# Reshaping a minibinder against an anti-sigma factor antagonist

Target, the anti-sigma factor antagonist from Kibdelosporangium phytohabitans: MKQLLRIAAGQVRAAWVLSVAGEIDLSTVDQLDKAVVAAVNEAAGGLVVLDLTEVTFLSSNGMASLLQGNELAATAGIDVRVVVAASGAVRRALEITGLMEFLAIYPTLSDALTL

Starting minibinder, 66 residues: MLTLKELKKKGKKIFKKNPDFTTFLRAFDYTFDKYDDEDDFSEFEIELIKEFMETLLDKMVKKSNQ

Computed backbone of the complex, before any changes:
Amino acid sequence: MKQLLRIAAGQVRAAWVLSVAGEIDLSTVDQLDKAVVAAVNEAAGGLVVLDLTEVTFLSSNGMASLLQGNELAATAGIDVRVVVAASGAVRRALEITGLMEFLAIYPTLSDALTL
Amino acid sequence: MLTLKELKKKGKKIFKKNPDFTTFLRAFDYTFDKYDDEDDFSEFEIELIKEFMETLLDKMVKKSNQ
């Protein structure tokens, strides 16, 4: 069965990392939402890293879910860092919607893991 | 079919009623400010901005009604 969105989760150093690949749109965004809720619950060290470097499409619903997940984490006292490649369609979408100013965006996973 | 100006006005009305949605409203307000310079965006990018603003507005209305 082909999956449009694939999410893997695990502890890397001090962070609970969600590695996301594929398309984030109306048909897959619930999967992302559930994974973010779970990550906030699992982040014993207070840091969740959302790695979007393998995401190939990010819809308006996906962007709203990122903002909502960031708010959820903040309410729980959990920091969220988002990894988005230095160029490409996902980064451009975050730039033109203004989310680059609301999310803690890092160009690489290594940068996001640096305390 | 709402214009960007009408979307901004509708969003501000909802903000006045529902101050507890600060994160969504900050994103909405920030998007307002970027929209003042439409010459920097392609037609596709303007539509993406409109879709995002409509999505946020829709989420704010549903959240306040629940």

The target site was mostly helical, with a hydrophobic surface formed by M63, A64, L67, A93, I96, L99 and F102 alongside polar S60, N61, Q68, E71, R92, E95, T97 and E101. The binder met it with helix 2, helix 3 and their connecting loop.

All structures and binding outcomes here came from computation, not experiment. Each round made replacements in the incumbent, the best binder so far.

## 1. I14V and K59I

Binder I14, in helix 1, had no steady target contact, while K59, in helix 3, rested on target A64. For this variant, predicted affinity improved, and both replacements were kept. V14 still lacked steady contact, I59 only grazed A64, and binder K34 gained packing on target I96. These contacts offered no clear explanation.

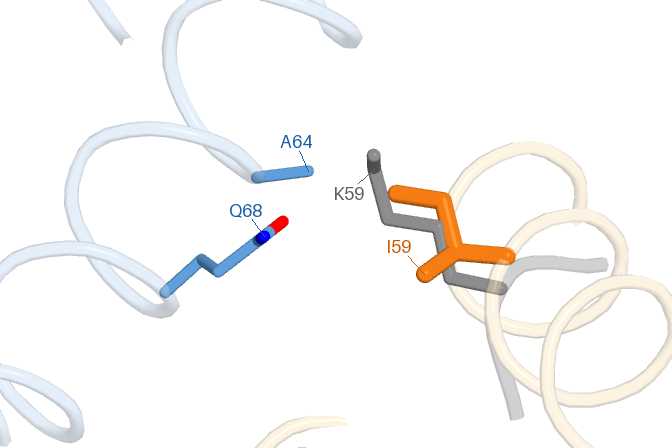
K59I near target A64 and Q68, with the old side chain gray, the new one orange and target residues blue. The close-ups each come from a single predicted structure, whose polar contacts are dashed; the text counts only contacts that most of the models share.

## 2. Y30A and I49F

Binder Y30, in helix 2, covered target G98, E101 and F102; I49, in helix 3, brushed target I96. With both replacements applied, modelled binding went down, and the incumbent stayed. F49 reached target T97, but A30 held no steady contact. Losing the tyrosine's packing was a plausible cause, though F49 could have contributed.

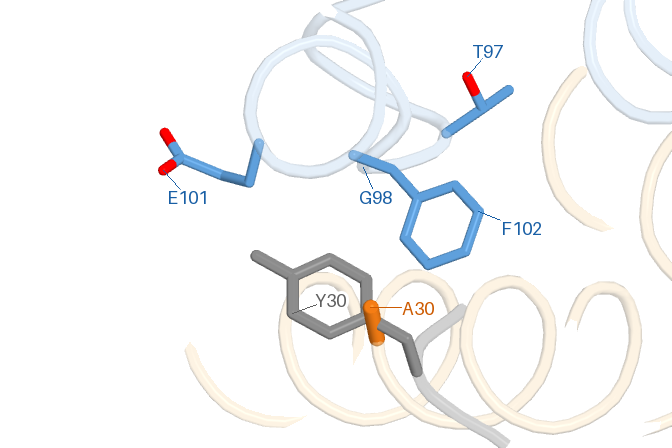
Y30A with target T97, G98, E101 and F102.

## 3. E45A and F52Y

In binder helix 3, E45 formed a salt bridge with target R92 and touched I96. Binder F52 lay against target S60, M63, T97 and L99, with a backbone hydrogen bond to S60. The pair hurt predicted binding badly and was discarded. No reliable pose emerged. Breaking the salt bridge or pushing a hydroxyl into largely nonpolar surroundings could each have been responsible.

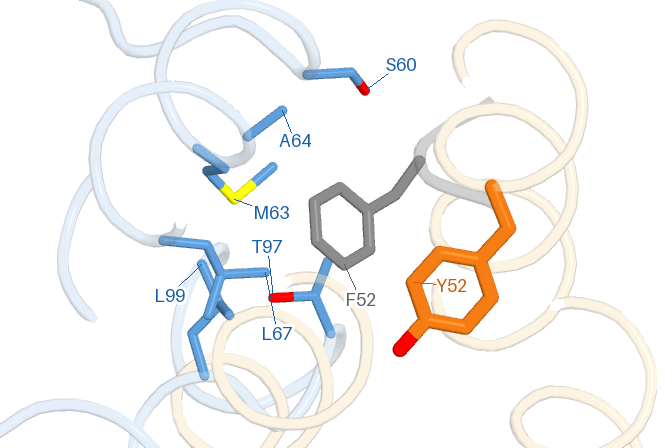
F52Y laid onto the incumbent's pose, among target S60, M63, A64, L67, T97 and L99.

## 4. T23R

Binder T23, in helix 2, sat against target L67 and E71. The arginine variant was predicted to underperform the incumbent and was dropped. R23 contacted target F102 instead, and despite gains elsewhere, binder Y30 lost its packing on target G98 and F102. The long side chain may have disturbed how helix 2 was seated.

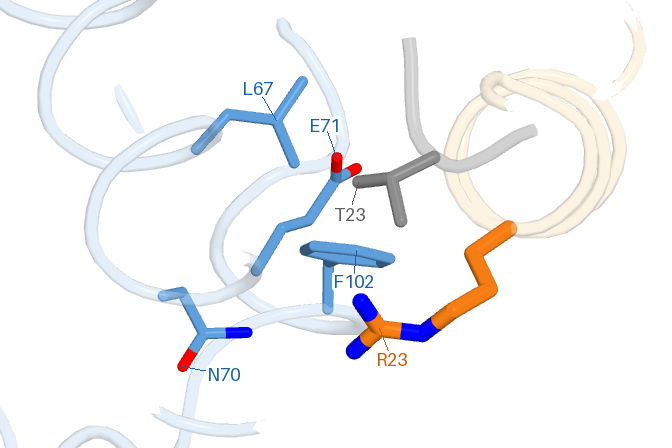
T23R with target L67, N70, E71 and F102.

## 5. I49K

Binder I49 made only glancing contact with target I96. For the lysine variant, computed affinity improved, making it the incumbent. K49 packed against I96 and hydrogen-bonded to its backbone, while binder K34 and F41 lost their packing there. Lysine probably suited the spot by combining an aliphatic stem with a terminal hydrogen-bond donor.

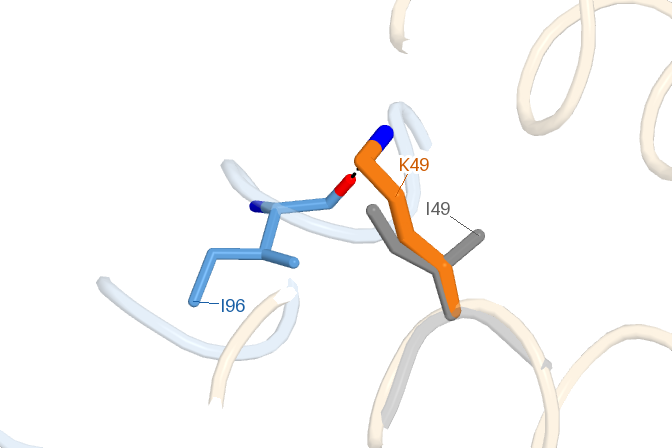
I49K beside target I96.

## 6. F52M

Binder F52 was nestled among target S60, M63, T97 and L99. With methionine there, expected binding fell sharply, and phenylalanine stayed. The variant could not be placed with confidence. Hydrophobicity alone was apparently insufficient, suggesting that the ring's size and rigidity mattered.

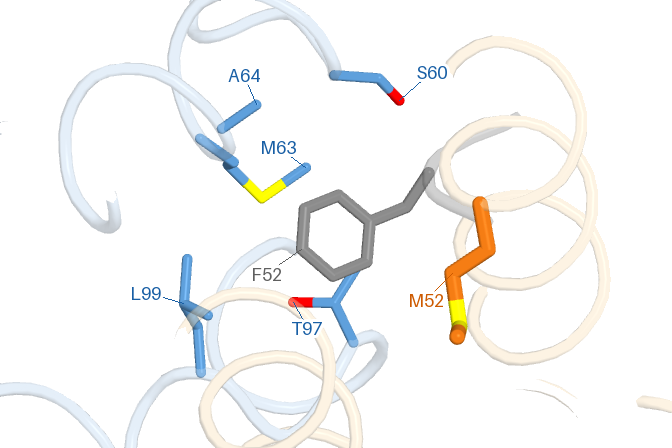
F52M laid onto the incumbent's pose, among target S60, M63, A64, T97 and L99.

## 7. K34I

Binder K34, in the loop, just reached target E95. Isoleucine helped predicted binding and was carried forward. I34 skimmed target E95 through G98, and binder F41 regained packing on target I96 as binder K49 lost it. A nonpolar side chain may have fitted better near I96, although such light contacts were thin evidence.

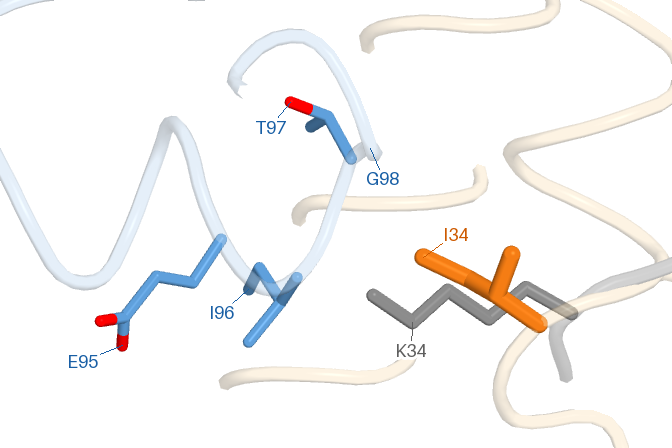
K34I with target E95, I96, T97 and G98.

## 8. T23A

Binder T23 leaned on target L67 and hydrogen-bonded to E71. The alanine variant was predicted to perform like the incumbent and was not adopted. A23 touched both residues without the hydrogen bond, which seemed dispensable in this background.

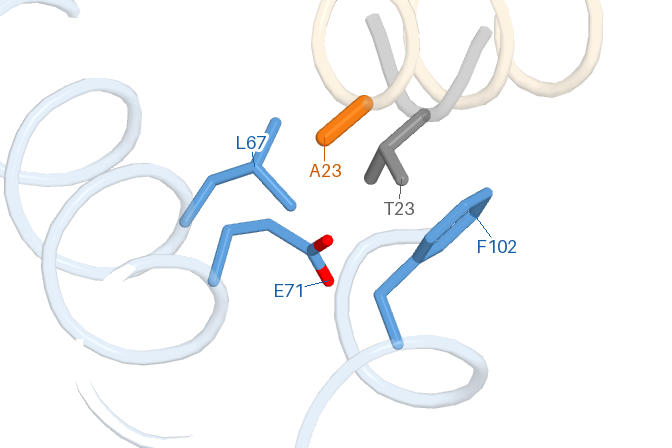
T23A with target L67, E71 and F102.

## 9. F41L and E51D

Binder F41, in the loop, contacted target I96, and E51, in helix 3, lay against target S60. For the double variant, modelled affinity improved, and it became the incumbent. D51 hydrogen-bonded to S60, L41 only brushed target R92 and I96, and binder Y35 and K49 packed against I96, though K49 lost its hydrogen bond. The shorter acid's geometry or loop repacking could have explained the gain.

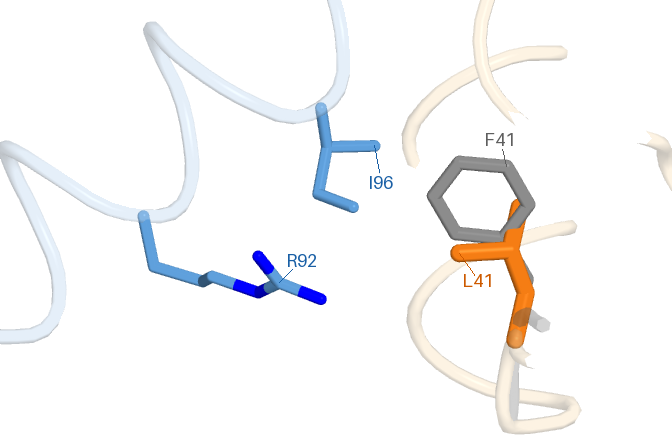
F41L beside target R92 and I96.

## 10. T23A and L48I

Binder T23 still engaged target L67 and E71, while L48, in helix 3, sat on target A93 and I96. With both replacements, predicted binding stayed flat, so neither was kept. I48 preserved the leucine's contacts, as might suit an isomer. A23 retained only E71, and binder D51 lost its hydrogen bond to target S60.

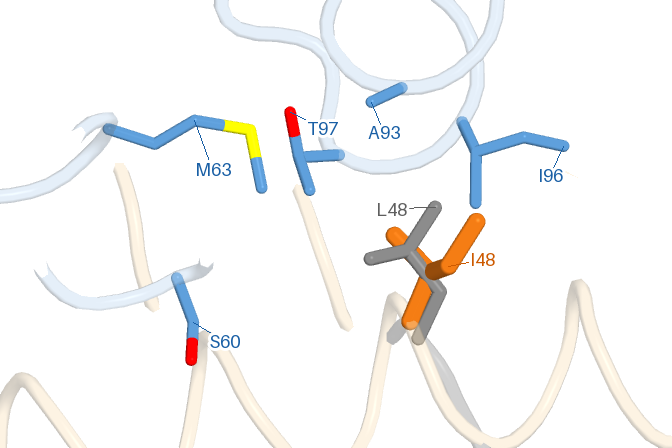
L48I with target S60, M63, A93, I96 and T97.

## 11. L48K and F52H

Binder L48 covered target A93 and I96, and F52 met target S60, M63, A64, T97 and L99. The replacements severely hurt computed binding and were rejected. The modelling gave no dependable pose. Burying polar groups against this largely hydrophobic patch was probably costly, though neither replacement was tested alone.

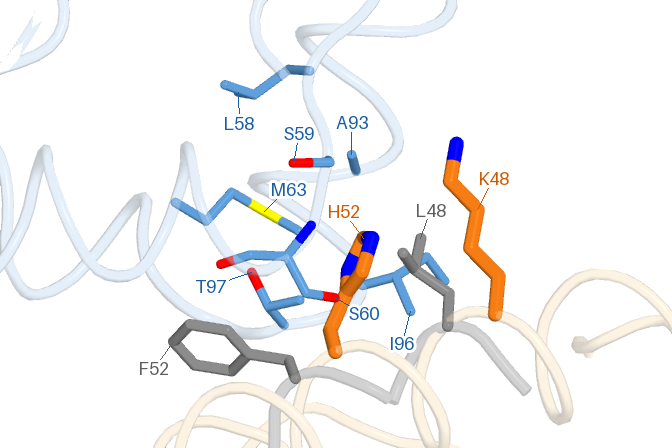
F52H and L48K laid onto the incumbent's pose, near target S60, M63, A93, I96 and T97.

## 12. T23A

The incumbent's T23 touched target L67 and hydrogen-bonded to E71. The variant was predicted to underperform it by a wide margin, so threonine stayed. A23 packed only against E71, while binder L56 picked up target A64. Unlike in round 8, the L67 contact disappeared, but round 10 had tolerated that loss, leaving the drop unexplained.

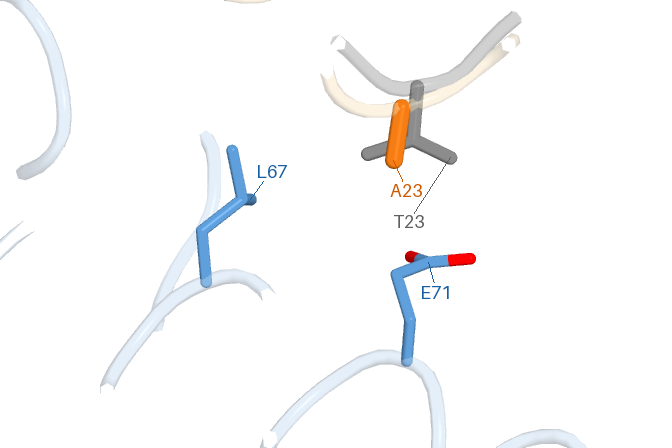
T23A beside target L67 and E71.

## 13. T23A and Y30V

Binder T23 engaged target L67 and E71, and Y30 spanned target G98, E101 and F102. For this pair, predicted affinity held steady, and the incumbent remained. A23 again touched only E71, while V30 kept G98 and F102. Valine may have preserved enough nonpolar packing, but the contacts did not show why the pair escaped round 12's penalty.

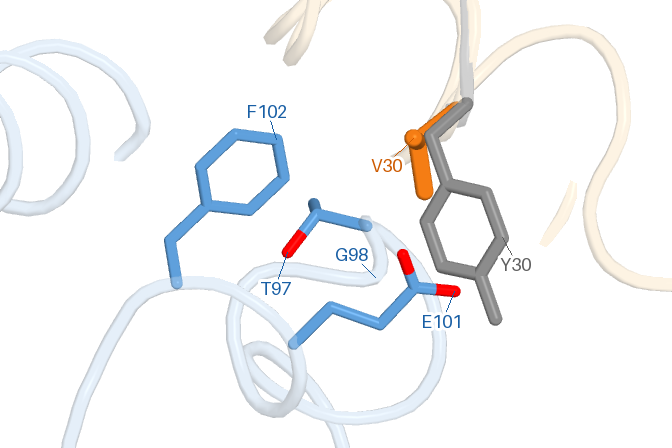
Y30V with target T97, G98, E101 and F102.

## 14. A27L

Binder A27, in helix 2, sat against target F102. With leucine in place, modelled binding dropped steeply, and alanine was retained. L27 reached target G98, L99 and F102, while binder T23 lost its packing on target L67. The extra bulk probably shifted a closely fitted helix.

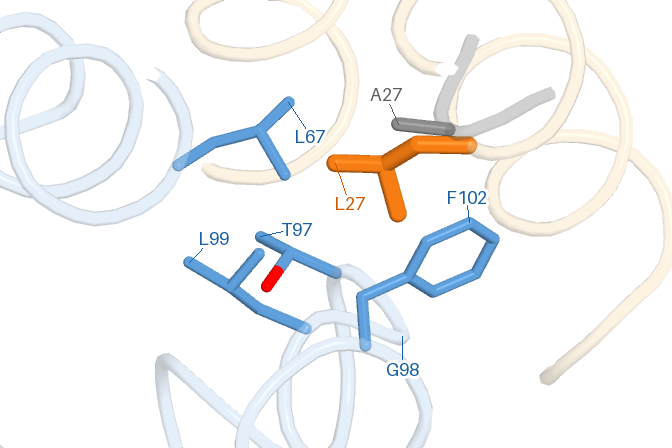
A27L with target L67, T97, G98, L99 and F102.

## 15. A27L and L48I

Binder A27 touched target F102, and L48 touched target A93 and I96. The combination greatly hurt predicted binding and was set aside. L27 met target L99 and F102, I48 kept only I96, and binder K49 lost its packing there. Given round 14, bulk at position 27 was the likelier cause.

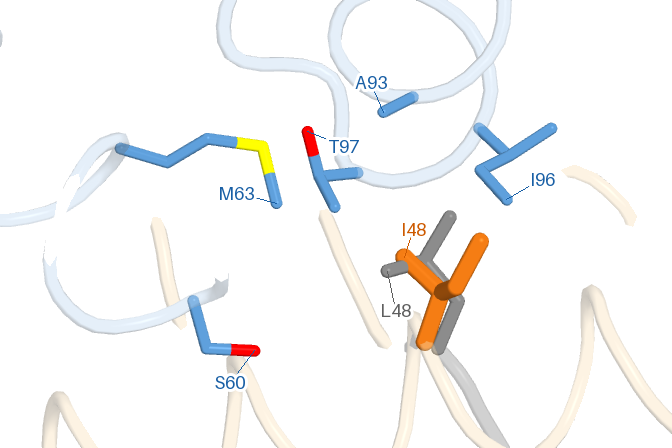
L48I among target S60, M63, A93, I96 and T97.

## 16. Y30D and K63A

Binder Y30 lay across target G98, E101 and F102, while K63, in helix 3, grazed target Q68. The variant was predicted to fall far short of the incumbent and was discarded. Its pose was too uncertain to read. Aspartate could have sacrificed packing and repelled E101, although K63A could not be ruled out.

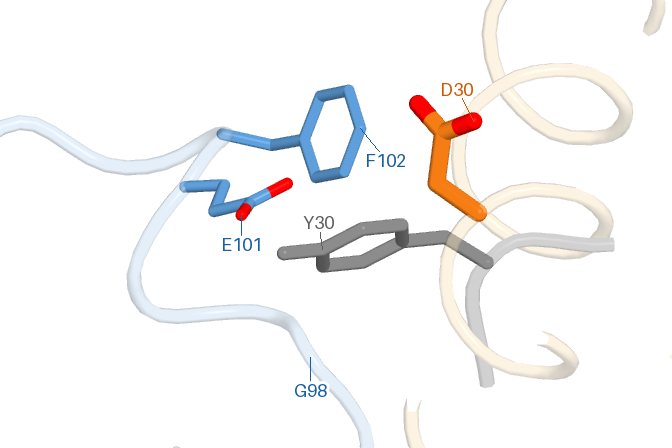
Y30D with target G98, E101 and F102.

## The resulting design

The overall best came from round 9, carried I14V, K34I, F41L, I49K, E51D and K59I, and was predicted to bind far better than the start, with a confidently modelled interface.

Final sequence: MLTLKELKKKGKKVFKKNPDFTTFLRAFDYTFDIYDDEDDLSEFEIELKKDFMETLLDIMVKKSNQ

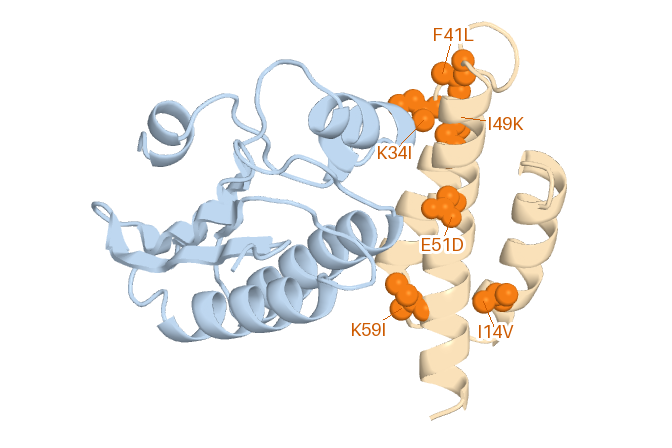
The final complex, with the target pale blue, the binder pale orange and side chains differing from the start as orange spheres.

## What this target wanted

The predictions favored a hydrophobic center on binder helix 3, with phenylalanine at 52 against target M63, T97 and L99, and an aliphatic residue at 48 over target A93 and I96. Around it, they favored lysine at binder 49 and isoleucine at 34. Binder E45 paired with target R92 and binder D51 with target S60, though neither contribution was isolated.

On helix 2, they favored a small residue at 27 and tyrosine, or possibly valine, at 30, both facing target F102. Threonine was the safest choice at 23, where alanine was erratic. They argued against arginine at 23, leucine at 27 and methionine at 52 and, from paired replacements only, against alanine or aspartate at 30 and added polarity at 48 or 52.